# Side-chain replacements in an antibody against a DUF5659 protein

The target is a DUF5659 domain-containing protein from Planctomycetota.

Target sequence: MERSINVLALMKDGERFIFLYDEQSTPQLLQTLGRYAADPEMSFSWYDAAVLSQKVRRLKESQERTTPDVRRSA

Starting antibody Fv, numbered sequentially along each chain: VH: QVQLVQSGAEVKKPGSSVKVSCKASGGTFGAYLDSWVRQAPGQGLEWMGGIAPLFGFINYAQKFQGRVTITADESTSTAYMELSSLRSEDTAVYYCARSEFKSPNGNLTNIWGQGTMVTVSS VL: DIQMTQSPSTLSASVGDRVTITCRASQSIRTDLAWYQQKPGKAPKLLIYKASSLYSGVPSRFSGSGSGTEFTLTISSLQPDDFATYYCQQRLYYPYTFGGGTKVEIK

In silico complex, binder last:
Amino acid sequence: MERSINVLALMKDGERFIFLYDEQSTPQLLQTLGRYAADPEMSFSWYDAAVLSQKVRRLKESQERTTPDVRRSA
Amino acid sequence: QVQLVQSGAEVKKPGSSVKVSCKASGGTFGAYLDSWVRQAPGQGLEWMGGIAPLFGFINYAQKFQGRVTITADESTSTAYMELSSLRSEDTAVYYCARSEFKSPNGNLTNIWGQGTMVTVSS
Amino acid sequence: DIQMTQSPSTLSASVGDRVTITCRASQSIRTDLAWYQQKPGKAPKLLIYKASSLYSGVPSRFSGSGSGTEFTLTISSLQPDDFATYYCQQRLYYPYTFGGGTKVEIK
Repeated sequence: MERSINVLALMKDGERFIFLYDEQSTPQLLQTLGRYAADPEMSFSWYDAAVLSQKVRRLKESQERTTPDVRRSA
Repeated sequence: QVQLVQSGAEVKKPGSSVKVSCKASGGTFGAYLDSWVRQAPGQGLEWMGGIAPLFGFINYAQKFQGRVTITADESTSTAYMELSSLRSEDTAVYYCARSEFKSPNGNLTNIWGQGTMVTVSS
Repeated sequence: DIQMTQSPSTLSASVGDRVTITCRASQSIRTDLAWYQQKPGKAPKLLIYKASSLYSGVPSRFSGSGSGTEFTLTISSLQPDDFATYYCQQRLYYPYTFGGGTKVEIK
């Protein structure tokens, strides 16, 4: 089983948000971003979630252009 | 260029429900948040709730918890807001508004529907 | 819920005046503050997001500043088209509450 671990980081007012994920866990990552944005104890907005989600999409598109489709169809 | 088109004005009796639709046109390629905001005659803006399907985000203002349901049908690009147990104080213009973020470099878009007048009277 | 208090509630000014509207949050919202303009019978339009970022197509005479609990919207030289009601909105913690509004009347 091949795994490519991706890292997302956000620095906001001295706080660090770091996320580790792969292709299989991307849906769960997006759900986590939503939970953070909805959490009244977290300084994390919809804007933050939206920006990070676009970084996820941009990285996926980059990986698809540089990665043969054979790996995706396994 | 997204446009939000809302369903037409409604007149309702106390105790009934209303369901307002908000259809997005022009395509969606980013992360979006659809918010529902109302404005009673001569009053300010009041945030009711919002939905962001990509994130599984659905949140309601506590004032409306239990009476409001916000849903999205992505196959028709339409969001819905249903408000039950209507009272005369619910007479207002109801807006849908979309914030959308299409790239990581900060290209935010924000658009509002035209508003839907809901009148609650005996 | 975070209370957003705008001042003044009504403001009268002449064309060319510098206008400042204040918005206070009941707790820190960092920079997650938006400003909207609304004209009678129309939906609101976004002017400023993230406290100080000018929304696309908004004239440069509009500017925003502040962080934490205190925020301002400034119109550097009031124009006839700026007659409207202005609202702030915090967007850090749901519910994303609005301020009570500031009606700008042009003398």

All structures and outcomes here come from a structure prediction model, not from measurement, and real binding may differ.

Step 1. The replacements are heavy F55->L + light K50->L. Heavy F55, in CDR-H2, lies against target L30, L33, G34, W46, A49, A50 and S53, while light K50, in CDR-L2, touches target Y47 near the like-charged K12. Here the pair lowers predicted binding. Heavy L55 reaches only G34, and light L50 keeps Y47. Losing the ring's broad coverage probably outweighs both the relief of charge repulsion and new contacts to Y47 from heavy L108 and light R91.

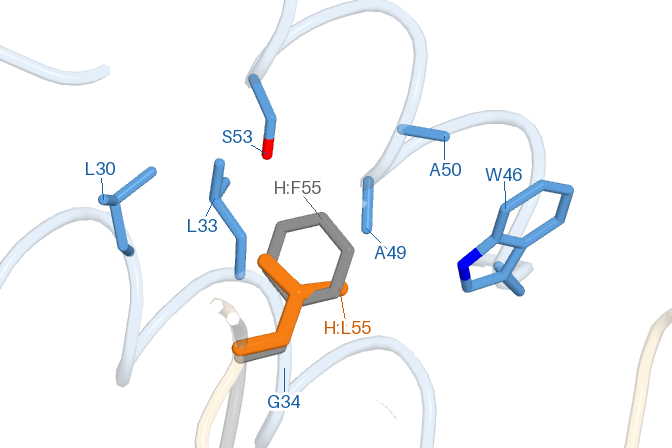
Heavy F55->L near target L30, L33, G34 and W46, with the old side chain gray, the new one orange and target residues blue. The close-ups each come from a single predicted structure, whose polar contacts are dashed; the text counts only contacts that most of the models share.

Step 2. Heavy F55->W + light R30->F alters the same ring and a CDR-L1 arginine that forms salt bridges with target D13 and E15 and hydrogen bonds with S43 and the K12 backbone. Following these replacements, predicted binding is greatly reduced. Heavy W55 retains most of the packing and hydrogen-bonds to S53, but light F30 merely rests against D13 and S43. The lost polar bonds are a plausible cause, though tryptophan's bulk may contribute.

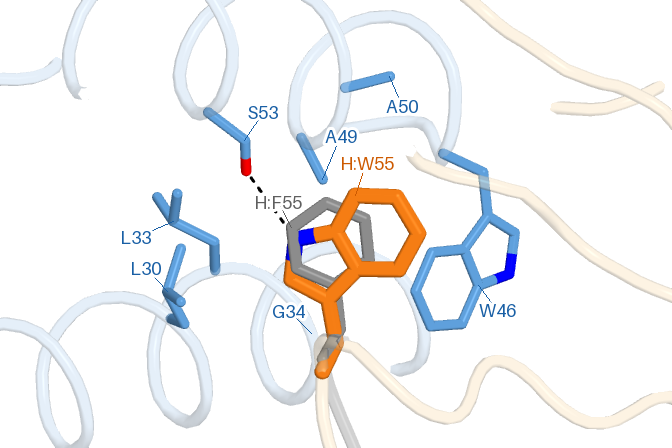
Heavy F55->W among target L30, W46, A50 and S53.

Step 3. In heavy F101->Y + light L92->W, the CDR-H3 phenylalanine starts against target Y47, A50 and V51, and the CDR-L3 leucine against S43, F44 and S45. The variant is likely a poorer binder than the working design. Heavy Y101 trades V51 for W46, and light W92 moves to P40. Despite gains nearby, including a hydrogen bond from light Y96 to W46, one or both larger side chains may fit less well.

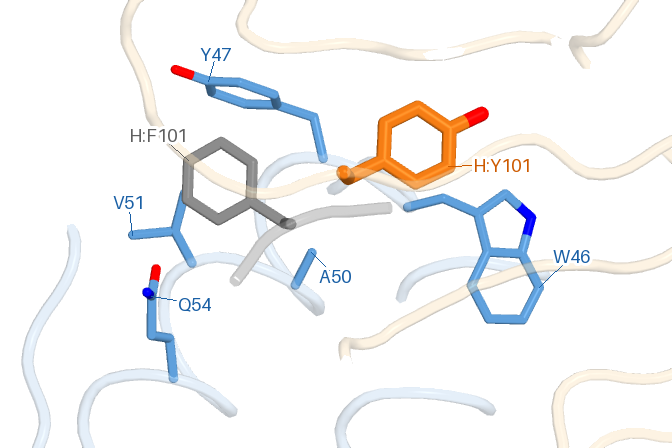
Heavy F101->Y beside target W46, Y47, A50 and V51.

Step 4. Heavy G30->L + light D32->N changes a CDR-H1 glycine that grazes target Q54 and a CDR-L1 aspartate salt-bridged to target K12. Here the replacements weaken modelled binding. The antibody shifts: heavy L30 finds no lasting partner, light N32 hydrogen-bonds to E41, and light Y93 and Y94 lose P40 and A38. New contacts elsewhere apparently cannot make up for the lost charge pair and CDR-L3 packing.

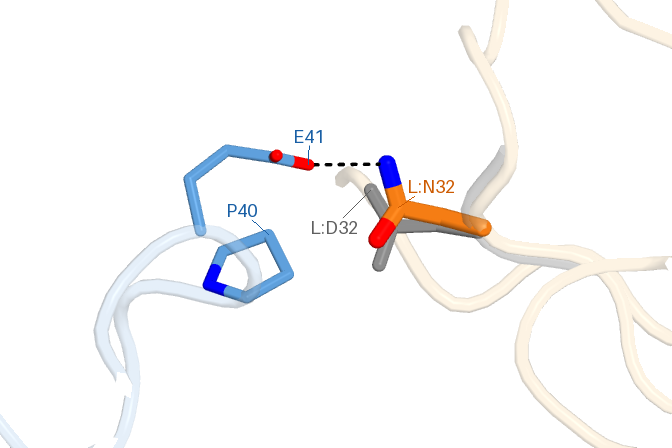
Light D32->N near target P40 and E41, with the old binder laid onto the new pose.

Step 5. Heavy F55->R + heavy G106->D puts charges in place of the ring covering target L30, L33 and W46 and a CDR-H3 glycine that brushes Y47. Predicted binding is sharply reduced afterwards. The model cannot place the antibody reliably, so new contacts are unknown. Burying arginine against a largely nonpolar patch would be costly, and aspartate may also strain the loop.

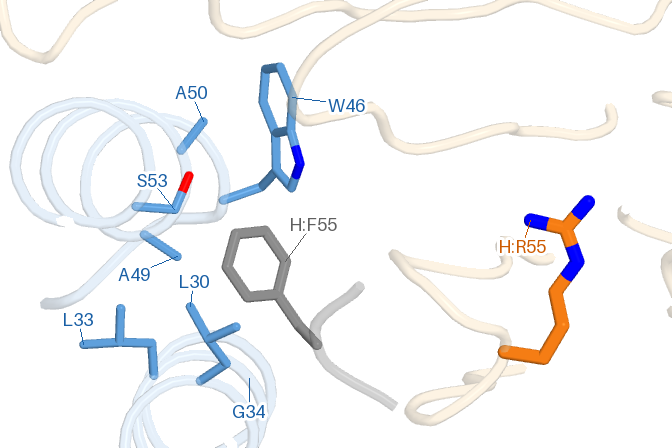
Heavy F55->R laid onto the earlier pose, near target L30, L33 and W46.

Step 6. Heavy F101->Q + heavy P104->Y replaces two CDR-H3 residues, the first touching target Y47, A50 and V51 and the second R58. This is likely a weaker binder than the working design. In a shifted pose, heavy Y104 meets Y47, while heavy Q101 holds no stable contact. Glutamine is probably too polar for this spot, and removing proline may loosen the loop.

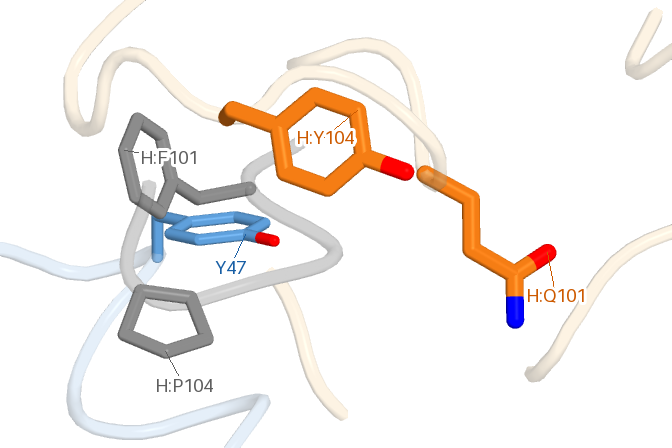
Heavy F101->Q + heavy P104->Y near target Y47, with the old binder laid onto the new pose.

Step 7. Light L92->E + light Y94->R acts on CDR-L3, where the leucine contacts target S43, F44 and S45 and the tyrosine contacts A38. Here the pair lowers predicted binding severely. No dependable pose emerges. Both positions had supplied packing, which charged, strongly hydrated side chains probably provide poorly.

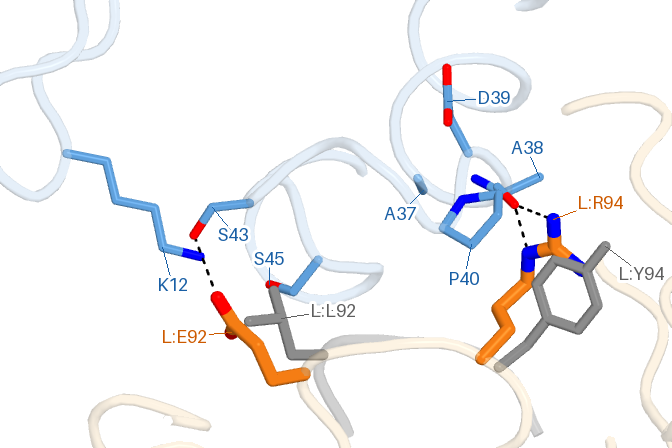
Light L92->E + light Y94->R near target A38, P40, S43 and S45.

Step 8. Heavy G30->S + heavy Y32->I changes two CDR-H1 residues that only skim target Q54 and W46, respectively. With these replacements, expected binding is reduced. The pose moves, heavy I32 meets Y47, heavy S30 has no steady partner, and CDR-H3 gains hydrogen bonds to the target backbone. These contacts do not explain the loss. Both variants at heavy 30 shift the pose, so glycine may matter for loop shape.

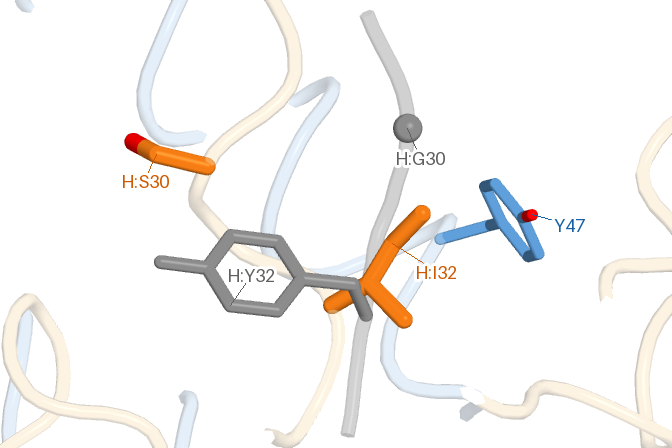
Heavy G30->S + heavy Y32->I near target Y47, with the old binder laid onto the new pose.

Step 9. In heavy E100->D + light L92->Y, the CDR-H3 glutamate has only a glancing contact with target W46, and the leucine lies along S43, F44 and S45. The variant is likely a better binder and becomes the working design. The antibody settles differently: light Y92 rests on P40, light Y94 hydrogen-bonds to W46, and heavy P104 meets Y47, while heavy D100 has no regular contact. Tryptophan at light 92 also reached P40 in step 3, so the gain may lie in the whole rearrangement, and neither replacement can take sole credit.

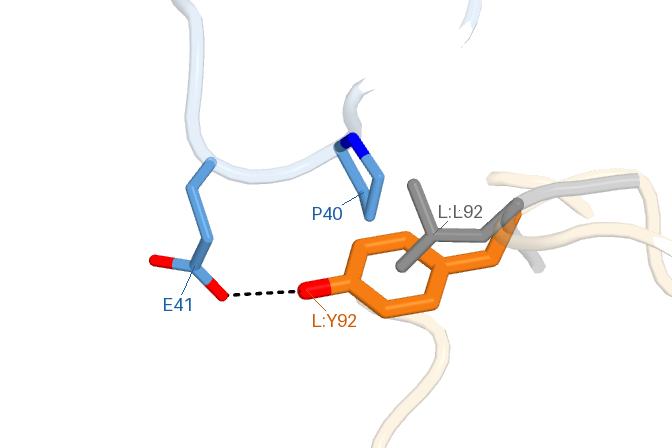
Light L92->Y beside target P40 and E41, with the old binder laid onto the new pose.

Step 10. Next comes heavy F55->L + light R30->V. In the current pose, the phenylalanine covers target L30, L33, G34, W46, A49 and S53, and the arginine hydrogen-bonds to the P40 backbone. Here the replacements cut predicted binding steeply. The complex has no reliable arrangement. Leucine offers less surface than the ring and valine's side chain cannot hydrogen-bond, so two anchors probably weaken together.

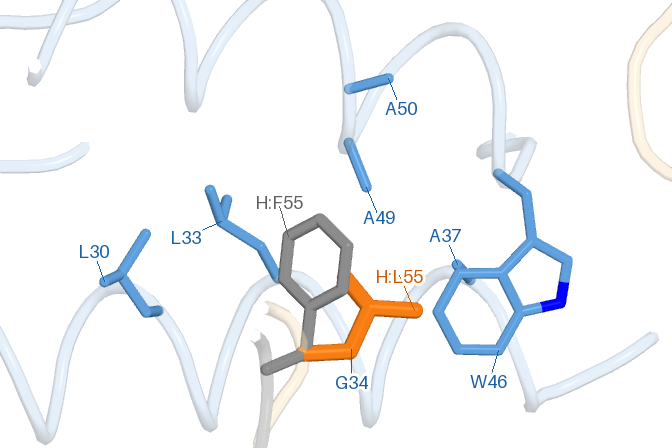
Heavy F55->L laid onto the earlier pose, near target L30, L33, G34 and W46.

Step 11. Heavy F101->L + heavy S103->T changes a CDR-H3 ring that now touches only target W46 and a serine at the edge of Y47. Following this pair, modelled binding is enhanced, and both replacements enter the working design. Heavy L101 contacts A50 as well as W46, while heavy T103 stays peripheral. Leucine may fit here more easily than a rigid ring while remaining nonpolar, although threonine could help by steadying the loop.

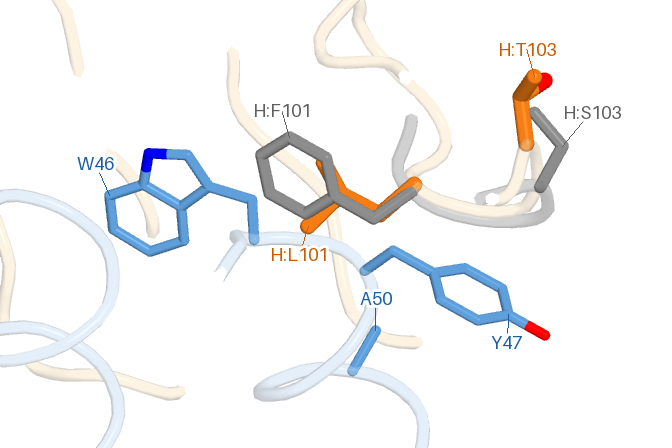
Heavy F101->L + heavy S103->T beside target W46, Y47 and A50.

Step 12. Heavy G56->A + heavy F57->W lies in CDR-H2, where the glycine has no consistent contact and the phenylalanine rests on target A38 and W46. The variant likely binds on par with the working design and is not kept. Heavy A56 just reaches Q31, and heavy W57 has the same partners as before, suggesting that the larger ring fits but adds little.

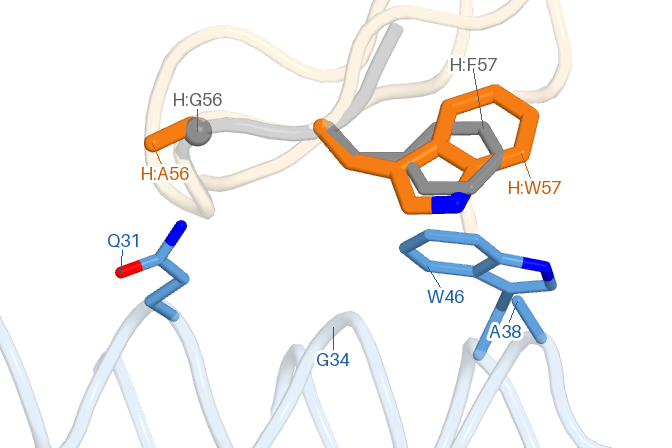
Heavy G56->A + heavy F57->W near target Q31, A38 and W46.

Step 13. Heavy F57->W + light Y93->S pairs that replacement, at target A38 and W46, with one in CDR-L3, where the tyrosine leans on P40. Here the pair keeps predicted binding about steady, and the working design stands. Heavy W57 holds both partners, light S93 scarcely reaches P40, and heavy L101 loses A50. The ring at light 93 may be dispensable because light Y92 also covers P40.

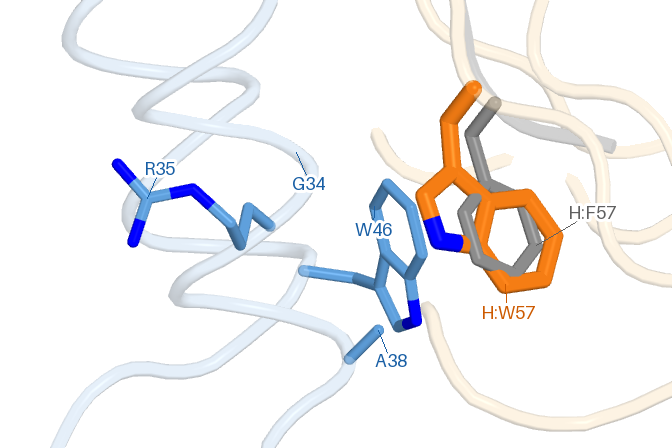
Heavy F57->W near target G34, R35, A38 and W46.

Step 14. Heavy L101->S + light Y94->R replaces the leucine against target W46 and A50 and the tyrosine that touches A38 and hydrogen-bonds to W46. After these replacements, predicted binding is much reduced. The model finds no trustworthy pose, as with arginine at light 94 in step 7. Both sites probably need nonpolar surface, which serine and arginine supply poorly.

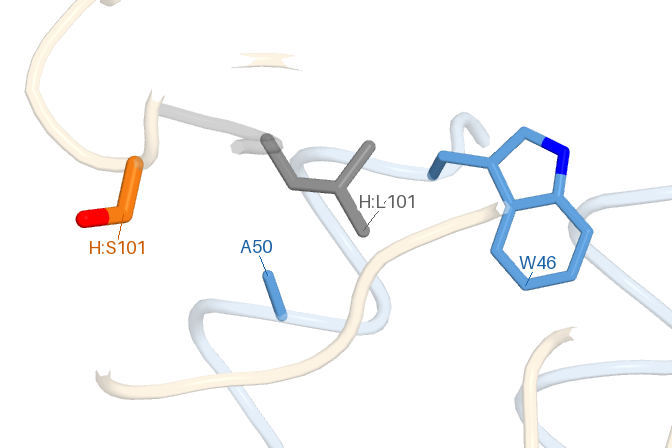
Heavy L101->S laid onto the earlier pose, beside target W46 and A50.

Step 15. Heavy F57->W + heavy N110->I changes the ring on target A38 and W46 along with a CDR-H3 asparagine that makes no sustained target contact. The result is likely a poorer binder than the working design. Heavy W57 keeps its partners and heavy I110 gains none, while heavy L101 loses A50 and light Y94 loses its hydrogen bond to W46. Since tryptophan was tolerated twice, suspicion falls on isoleucine, perhaps through a change in loop shape.

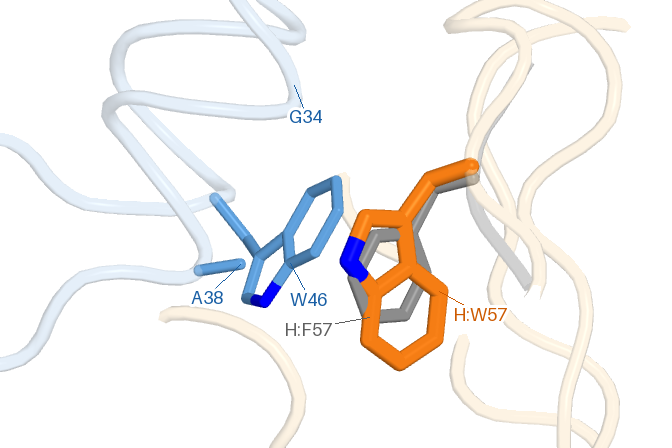
Heavy F57->W beside target G34, A38 and W46.

Step 16. Heavy G56->A + heavy K102->S involves the CDR-H2 glycine with no regular partner and a CDR-H3 lysine that brushes target Y47. Here the replacements leave expected binding essentially level and are not carried forward. Heavy A56 meets Q31, and heavy S102 skims Y47, A50 and Q54. The two contacts lost in step 15 disappear again, so either they are modest or these small gains offset them.

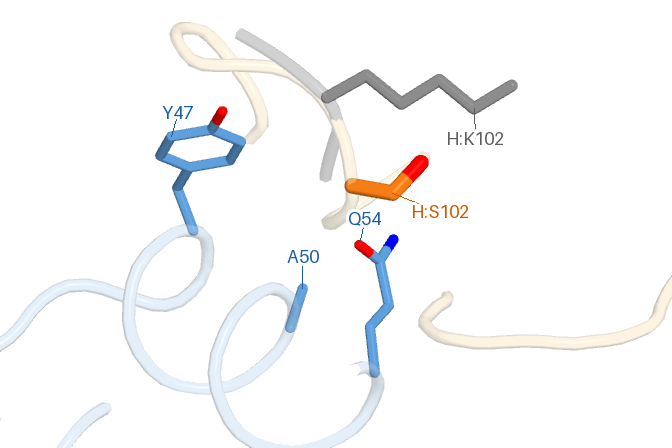
Heavy K102->S near target Y47, A50 and Q54.

Step 17. Heavy N107->L + light Y96->F removes polar groups from a CDR-H3 and a CDR-L3 residue, each in faint contact with target W46. Following the pair, predicted binding is strongly reduced. Light F96 lies against W46, heavy L107 has no stable contact, heavy F29 meets R57, and light Y94 loses its hydrogen bond. That bond was lost without penalty in step 16, so the contacts do not explain a drop this large. The removed groups may help organize the loops.

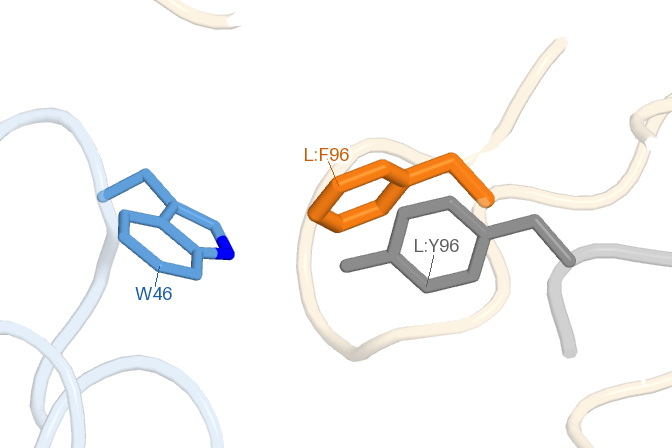
Light Y96->F beside target W46.

The best design is the one from step 11, predicted to bind far better than the start and with a confidently modelled interface. It carries heavy E100->D + heavy F101->L + heavy S103->T + light L92->Y.

Final sequence: VH: QVQLVQSGAEVKKPGSSVKVSCKASGGTFGAYLDSWVRQAPGQGLEWMGGIAPLFGFINYAQKFQGRVTITADESTSTAYMELSSLRSEDTAVYYCARSDLKTPNGNLTNIWGQGTMVTVSS VL: DIQMTQSPSTLSASVGDRVTITCRASQSIRTDLAWYQQKPGKAPKLLIYKASSLYSGVPSRFSGSGSGTEFTLTISSLQPDDFATYYCQQRYYYPYTFGGGTKVEIK

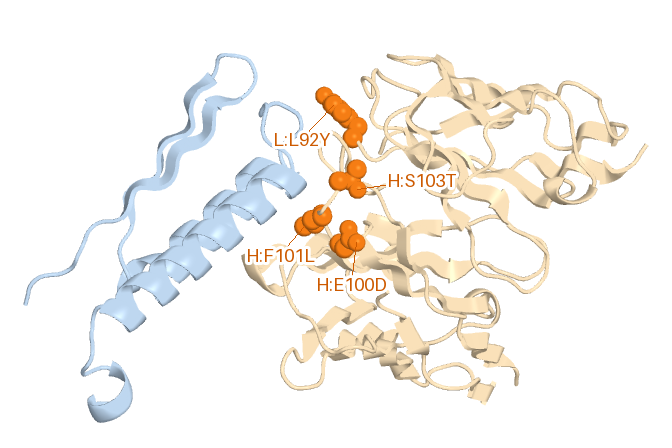
The final complex, with the target pale blue, the binder pale orange and side chains that differ from the start as orange spheres.

The predictions favor a binder that surrounds target W46 and covers the neighboring helices with nonpolar side chains. Heavy F55 spans L30, L33, G34, W46, A49 and S53, supported by heavy L54 on L30 and heavy A52 on W46. Heavy 57 takes an aromatic ring, F or W, against A38 and W46. Heavy 101 does best with a medium-sized nonpolar leucine at W46 and A50, while heavy A31 and P104 cover A50 and Y47.

Around the target's P40 and E41 loop, the predictions favor packing combined with hydrogen bonds. Light Y92 rests on P40 and bonds to E41, light R30 bonds to the P40 backbone, and light Y94 touches A38 and bonds to W46. Light 93 and heavy 56 and 102 appear more forgiving.

The model disfavors variants that replace heavy F55 or light R30, put charges at light 92 or 94, or make heavy 101 polar. Caution also applies to heavy G30, N107 and N110 and light Y96, which may shape the loops despite little direct contact. Because every step changed two residues, each single-position preference remains an inference.